# Designing a minibinder for a Chromobacterium XRE family regulator

The target was an XRE family transcriptional regulator from Chromobacterium.

Target sequence: MKLNTMTAQERKALAEAAGTDHVYLYQCGAGLRKPSPDLCRRIVKADPRFLLSDLRPDIWDANTSVAVSSNDECMNSEVQS

Starting binder sequence: SRNRRAALRVIRVLRRVIRRALRRQRSPSLRARLRRKAAGLVGLARYLVPEMPGITASGLIDHLDDAARSVPDPDARRILVRVVARVRRLVPPQ

A model of the two together, with the target as the first chain:
Amino acid sequence: MKLNTMTAQERKALAEAAGTDHVYLYQCGAGLRKPSPDLCRRIVKADPRFLLSDLRPDIWDANTSVAVSSNDECMNSEVQS
Amino acid sequence: SRNRRAALRVIRVLRRVIRRALRRQRSPSLRARLRRKAAGLVGLARYLVPEMPGITASGLIDHLDDAARSVPDPDARRILVRVVARVRRLVPPQ
């Protein structure tokens, strides 16, 4: 799920649920701002379709934050030739 | 309304100043990064007009300035801050 694909109505609903401003969320989705780690957690809590790694890939690795305990693909893909 | 008309003028002037700034960039990498952030800034302006119907030209420019100053890429940030400063000079407050 990505912030920049939301309609204005959806963004306003997410902003209310996450305790932030819909204009701030727009800027995050447009790449003008980076949401804080705390805001990222509130967004994911408000709408679980979001992943922390989608919001801040520089902080949370998709393989670490999402698939650490349940994704066997990492073990398979790391077989060196 | 007068506010809406002034805000739309801000958008027109913003796009013109951005085009000039992009043409002046020699570095393809910086030009590409700047183009992406500049598109975001125009998109923000276009978002704010309908979503904040009472917004003034000065208010719109203040939002754009705040957004430009928050851009993480320091090279793009520097240029966009100058772009918004130029827009403010060309579209004086109400």
């Amino acid at each position: 799920m990505k912030l920049n694909t939301m309609t204005a109505q959806e963004r306003k609903a997410l902003a209310e649920a996450a305790g932030t401003d819909h204009v701030y969320l727009y800027q995050c989705g447009a790449g003008l701002r980076k949401p804080s780690p705390d805001l990222c957690r509130r967004i994911v809590k408000a709408d679980p379709r979001f992943l922390l790694s989608d919001l801040r890939p520089d902080i949370w690795d998709a393989n670490t934050s999402v698939a650490v305990s349940s994704n066997d693909e990492c073990m398979n893909s790391e077989v060196q030739s | 309304s007068r506010n809406r008309r002034a805000a739309l003028r801000v958008i027109r002037v913003l796009r013109r100043v951005i085009r000039r700034a992009l043409r002046r960039q020699r570095s393809p990498s910086l030009r590409a990064r700047l183009r992406r952030k500049a598109a975001g800034l125009v998109g923000l302006a276009r978002y704010l007009v309908p979503e904040m119907p009472g917004i003034t030209a000065s208010g719109l420019i203040d939002h754009l300035d705040d957004a430009a100053r928050s851009v993480p890429d320091p090279d793009a940030r520097r240029i966009l801050v100058r772009v918004v400063a130029r827009v403010r000079r060309l579209v004086p407050p109400q």

All structures and binding outcomes here were computed predictions, not measurements.

## 1. G43L

For the G43L variant, predicted binding deteriorated, and the starting design was kept. G43, in the binder's second helix, had made a backbone hydrogen bond to target Y26. Leucine packed against Y26 instead, and the neighboring binder L44 lost its contact with that ring, although binder L41 gained one with target L32. Glycine probably allowed a close approach that a bulky side chain obstructed.

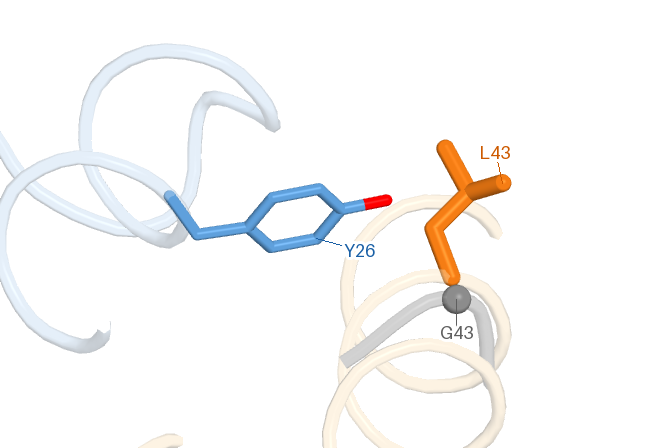
G43L beside target Y26, with the old side chain in gray, the new one in orange and target residues in blue. Each close-up shows one of several predicted models, with close polar atoms joined by dashes; the text counts only contacts that most of the models share.

## 2. S70G

With S70G in the binder, predicted affinity rose, and this became the best design so far. The serine, in helix 3, had packed against target R33 and hydrogen-bonded to it, whereas glycine only grazed L32 and R33. Binder D66 added a backbone hydrogen bond to R33, while binder Y47 lost contact with target V23. Removing the side chain may have let R33 settle against D66.

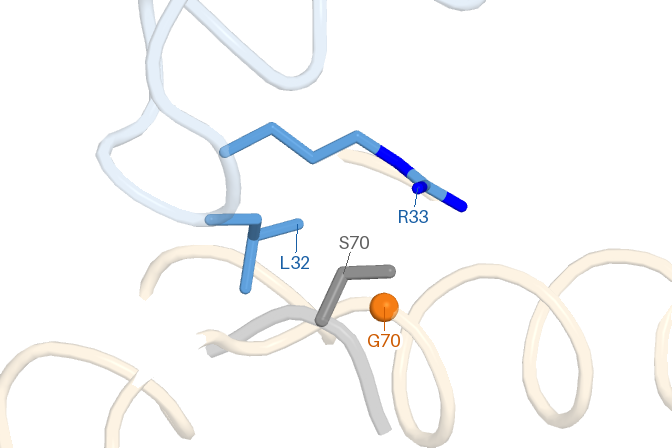
S70G beside target L32 and R33.

## 3. L44M and I55L

The L44M and I55L variant was expected to bind less tightly than the best design so far and was dropped. Binder L44, in helix 2, had lain against target Y26, Q27 and L32. Methionine kept the first two but lost L32, which binder L41 picked up. Loop position 55 made no lasting contact with either side chain, so suspicion fell on the methionine, though this variant could not separate the two.

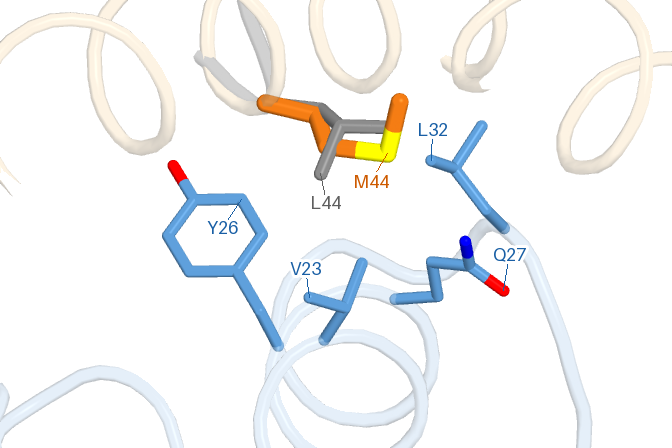
L44M among target V23, Y26, Q27 and L32.

## 4. Y47F, L48Y, M52W and D66H

With Y47F, L48Y, M52W and D66H together, predicted affinity was greatly lowered, and none was kept. No reliable bound arrangement emerged, leaving only the old contacts to interpret. Binder Y47 had packed against target A8, R11, H22 and Y26 and hydrogen-bonded to H22, and phenylalanine lacked its hydroxyl. Histidine removed the negative charge that binder D66 had paired with target R33. The larger rings at binder positions 48 and 52 might also have crowded target V23. Any of these could have contributed.

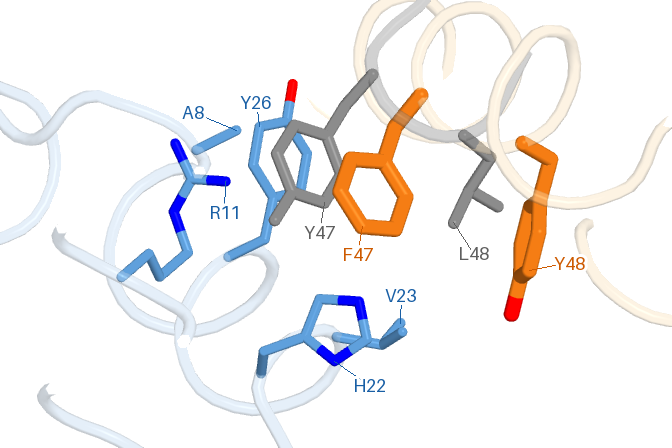
Y47F and L48Y with target A8, R11, H22, V23 and Y26.

## 5. L44M

Introduced alone into the best design so far, L44M impaired predicted binding and was not retained. Methionine again held target Y26 and Q27 but missed L32, which again met binder L41. This replacement was therefore enough to cause a setback. Leucine's branched end probably fitted among all three target residues better than methionine's longer, flexible chain.

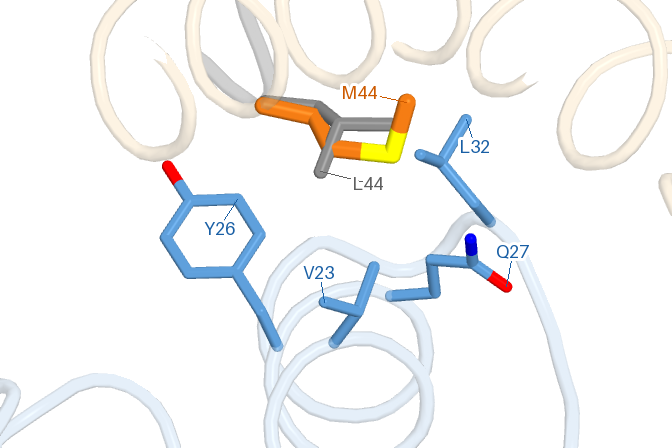
L44M with target V23, Y26, Q27 and L32.

## 6. L48F

For the L48F variant, computed affinity declined sharply, so leucine stayed. Both side chains packed against target V23 from the binder's second helix, and no other contacts changed. The ring might have fitted awkwardly in this particular design, but the contacts did not explain so large a drop.

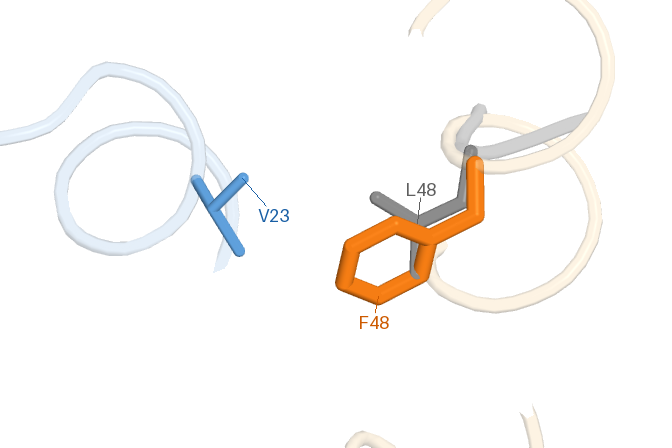
L48F beside target V23.

## 7. L44M and D75E

For the variant carrying L44M and D75E, modelled binding deteriorated, and the pair was discarded. Once more, binder position 44 gave up target L32 and binder L41 took it on. Position 75, in the binder's fourth helix, had no stable target contact as either acid. Lengthening it evidently did not rescue the methionine.

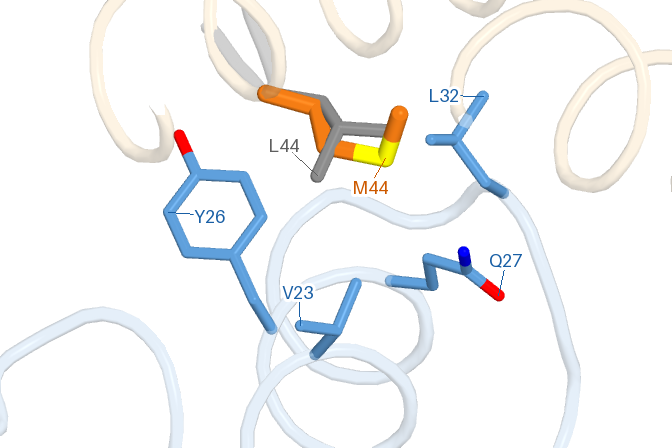
L44M alongside target V23, Y26, Q27 and L32.

## 8. G40N and G43S

When G40N and G43S went into the binder, predicted affinity fell steeply, and both glycines were kept. The complex could not be modelled with confidence. Binder G40 had skimmed target Y26, A30 and L32, while G43 had made the backbone hydrogen bond to Y26. These glycines sat about a turn apart on helix 2, forming a flat patch where even modest side chains might have held the target away. Their separate effects remained unknown.

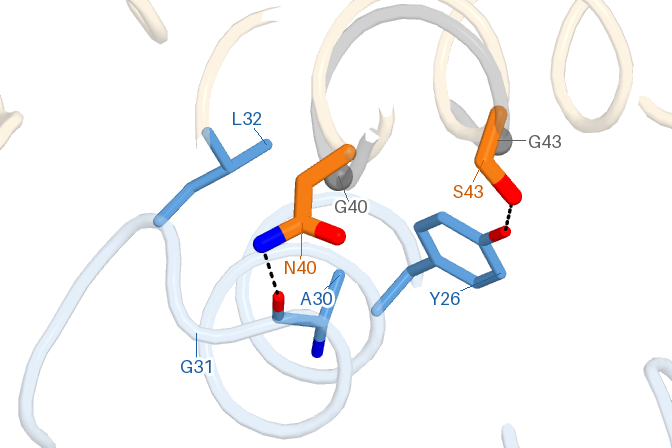
G40N and G43S facing target Y26, A30, G31 and L32.

## 9. M52E, H63R, V71I and D75E

The variant with M52E, H63R, V71I and D75E was expected to bind more tightly and became the best design so far. In a binder loop, I71 packed against target L32, which valine had only brushed, and binder L41 also engaged L32. R63, in helix 3, reached target V23, where histidine had made no lasting contact. Binder position 52 still only grazed V23, and position 75 still lacked a steady partner. Fuller burial of the two hydrophobic target residues was a plausible cause, but no single replacement could be credited.

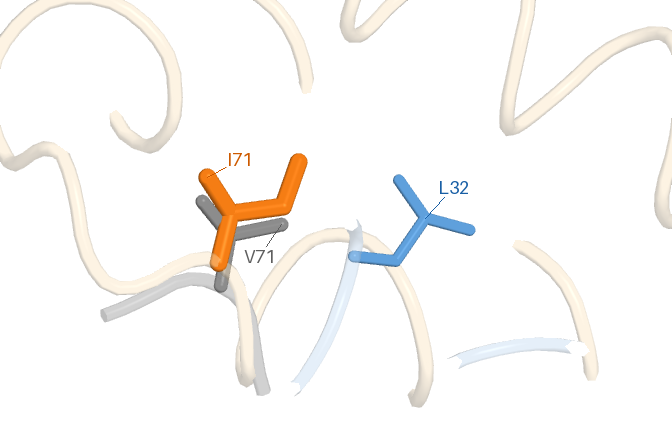
V71I beside target L32.

## 10. L41I, A67L, G70P and I71M

With L41I, A67L, G70P and I71M, predicted affinity was much lower, and all four were rejected. The larger binder L67 packed against target Q27 and L32, but positions 41 and 71 both lost their hold on L32, and P70 only brushed R33. The binder also lost K37's hydrogen bond to the backbone of target G31, L44's packing on Q27 and D66's salt bridge with R33. Added bulk at 67 or a rigid proline in helix 3 may have shifted the binder against this target loop.

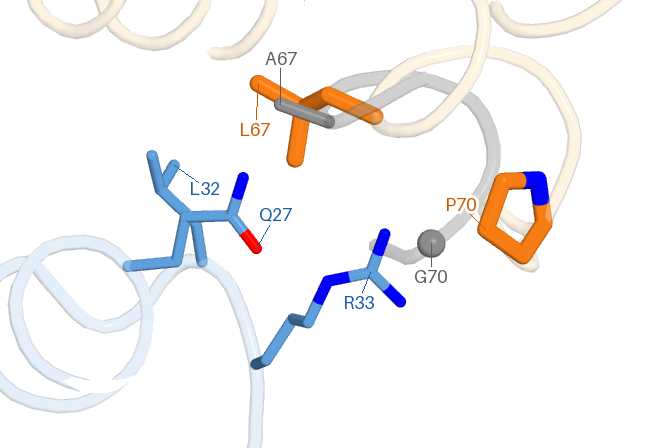
A67L and G70P near target Q27, L32 and R33.

## 11. L44I and R63Y

Swapped into the best design so far, L44I and R63Y severely impaired predicted binding and were set aside. No trustworthy bound structure resulted. Binder L44 had fitted against target Y26, Q27 and L32, and R63 against V23. Isoleucine branches nearer the backbone than leucine, and tyrosine is less flexible than arginine, so either could have spoiled the fit.

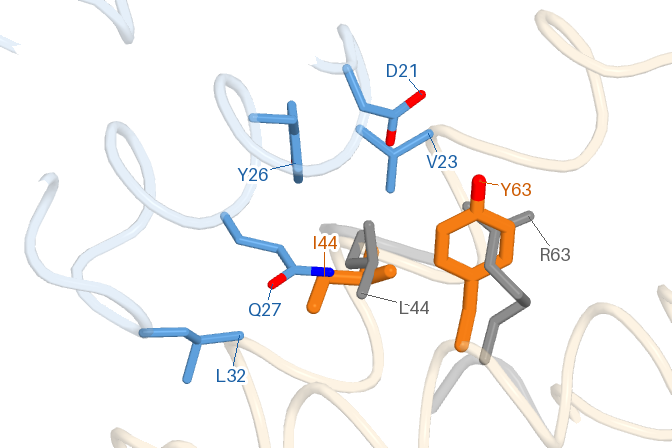
L44I and R63Y with target D21, V23, Y26, Q27 and L32.

## 12. R36L

For the R36L variant, computed affinity held about steady, and arginine was retained. Although binder position 36 lay in helix 2, neither side chain made sustained contact with the target. That probably explained why exchanging a charged residue for a hydrophobic one mattered so little.

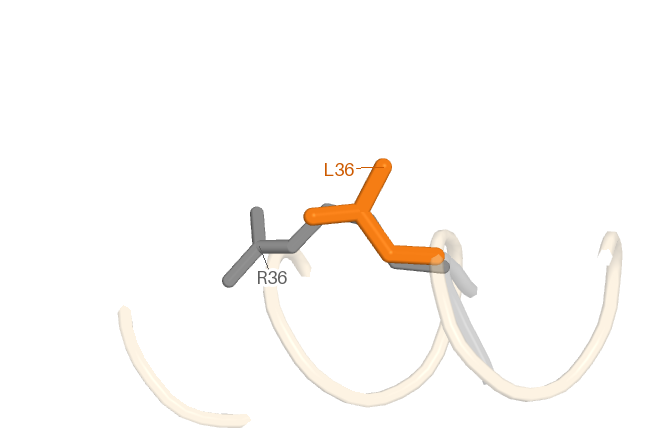
R36L, with no target residue close enough to be drawn.

## 13. K37R and P50A

For the K37R and P50A variant, predicted binding improved, making it the best design so far. Binder R37 kept lysine's hydrogen bond to the backbone of target G31, and position 50 made no steady contact before or after. The gains appeared at binder Y47, which added a hydrogen bond to target R11 and packed against V23 again. Removing a proline may have relaxed helix 2 and seated Y47 better, though arginine's contribution could not be excluded.

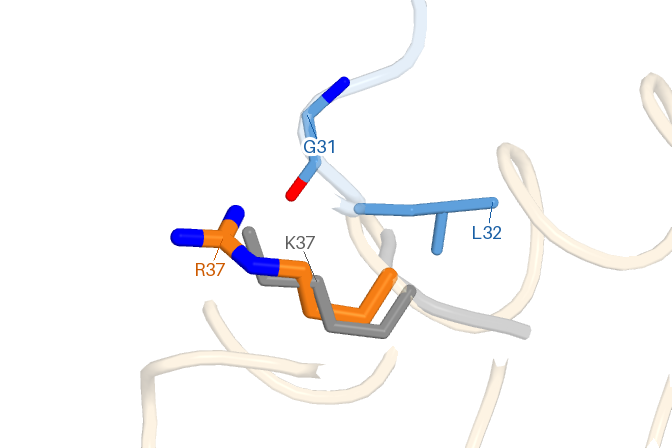
K37R beside target G31 and L32.

## 14. L48R and E52R

With L48R and E52R in the binder, predicted affinity fell substantially, and neither was carried forward. R48 only skimmed target V23 and Q27, giving up leucine's packing on V23, and R52 lost glutamate's faint V23 contact. Binder E51 gained a hydrogen bond to target H22 but stopped packing on A8. Charged side chains were probably poor cover for V23, and extra positive charge may have been unwelcome near target R11 and K12.

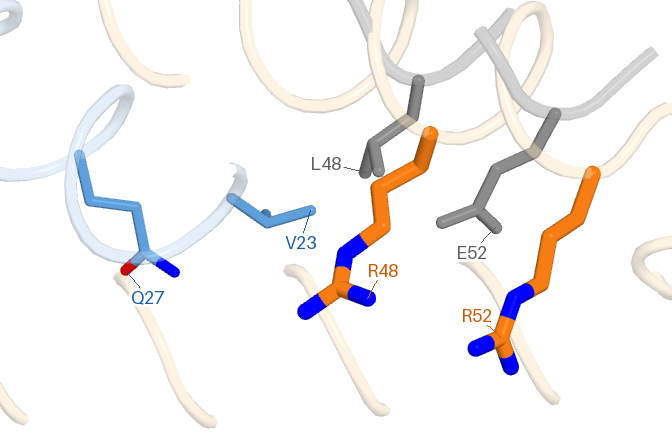
L48R and E52R near target V23 and Q27.

## 15. L48F

The L48F variant was now expected to bind about as well as the best design so far, which stayed unchanged. Phenylalanine preserved the packing on target V23. Elsewhere, binder L41 lost target L32, E51 lost A8, and D66 lost its salt bridge with R33. The same replacement had been very costly in variant 6, so its effect seemed to depend on the surrounding sequence. The contacts did not explain why it was tolerated here.

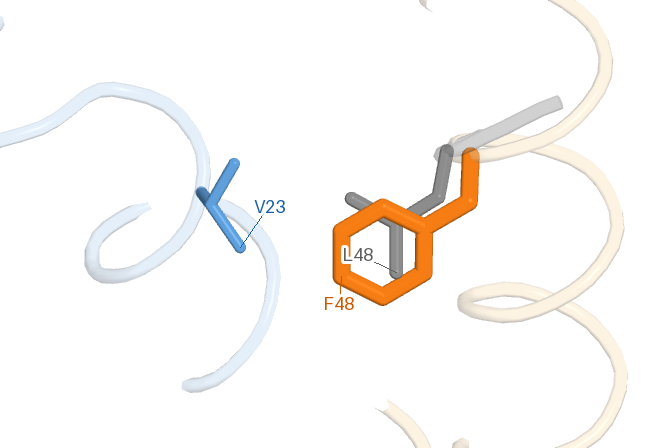
L48F next to target V23.

## 16. Y47S and G70Y

With Y47S and G70Y, predicted affinity was drastically lowered, and the pair was dropped. The prediction gave no dependable placement for the binder. Serine was too short to replace binder Y47, which had spanned target A8, R11, H22, V23 and Y26 and hydrogen-bonded to R11 and H22. Tyrosine at binder position 70 put a large ring where glycine had lain close to target L32 and R33. A cavity, crowding or both could have been responsible.

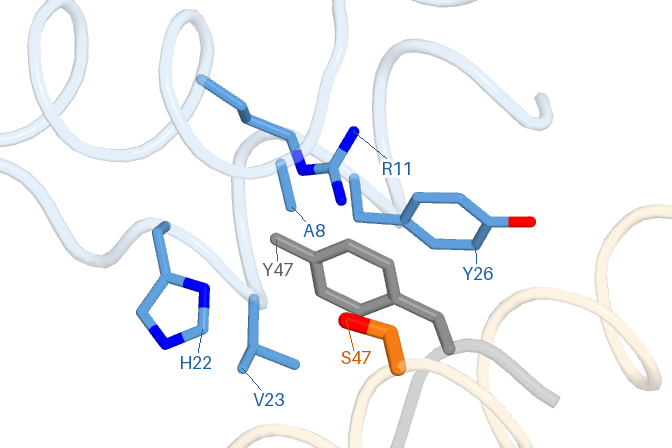
Y47S with target A8, R11, H22, V23 and Y26.

## 17. R37Q, L44I, Y47K and A67V

Introduced together, R37Q, L44I, Y47K and A67V greatly impaired predicted binding and were not kept. The bound arrangement was too uncertain to assign new contacts. In the binder, glutamine shortened the side chain that had reached target G31, and lysine replaced the Y47 ring with a positive charge near target R11. Isoleucine and valine added branching close to the backbone near target Q27 and L32. The blame could not be apportioned.

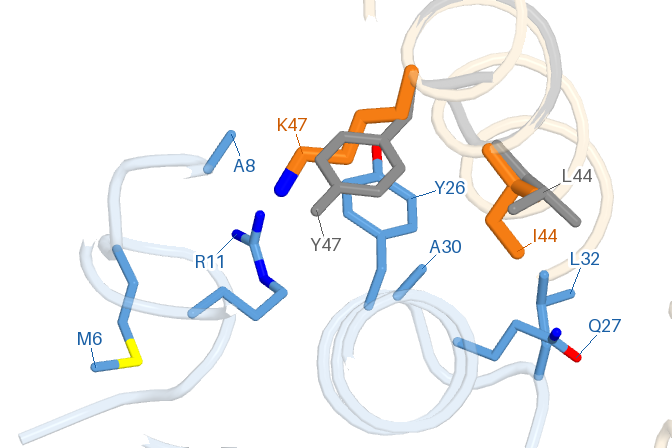
Y47K and L44I, laid onto the earlier design's pose, with target A8, R11, Y26, Q27, A30 and L32.

## What the target wants from a binder

The best design overall was variant 13, carrying K37R, P50A, M52E, H63R, S70G, V71I and D75E. Its interface was modelled confidently, and its predicted binding was far better than the starting design's.

Final binder sequence: SRNRRAALRVIRVLRRVIRRALRRQRSPSLRARLRRRAAGLVGLARYLVAEEPGITASGLIDRLDDAARGIPDPEARRILVRVVARVRRLVPPQ

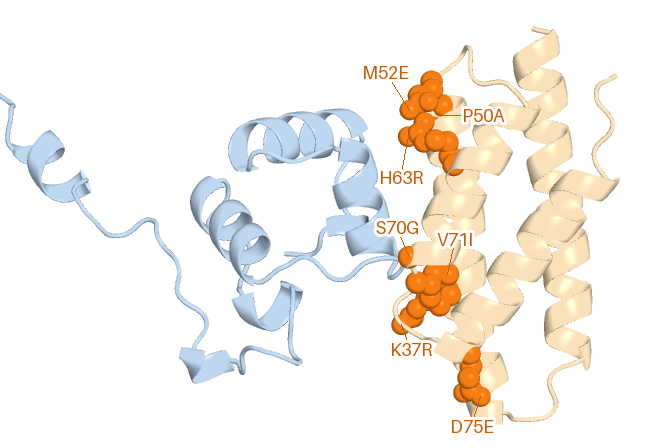
The final complex, with the target in pale blue, the binder in pale orange and the side chains that differ from the start as orange spheres.

The predictions favored an interface built on the binder's second helix. Y47 offered a ring to target A8, R11, H22, V23 and Y26, with hydrogen bonds to R11 and H22. Every variant that replaced it fared badly, though each also carried other replacements. Leucine suited binder position 44, against target Y26, Q27 and L32, and was the safest choice at 48, against V23. Hydrophobic binder L41 and I71 covered target L32, while P72 packed on K34.

Around this core, the favored design paired acids with the target's basic residues, binder E51 with K12 and D66 with R33, and used the long donor R37 to reach the backbone of target G31. Glycine was favored at binder positions 43 and 70, and small residues at 40 and 67 remained the cautious choice.

The predictions argued against leucine at 43 and methionine at 44. Less directly, they discouraged isoleucine at 44, arginines at 48 and 52, and proline or tyrosine at 70. Phenylalanine at 48 was at best neutral.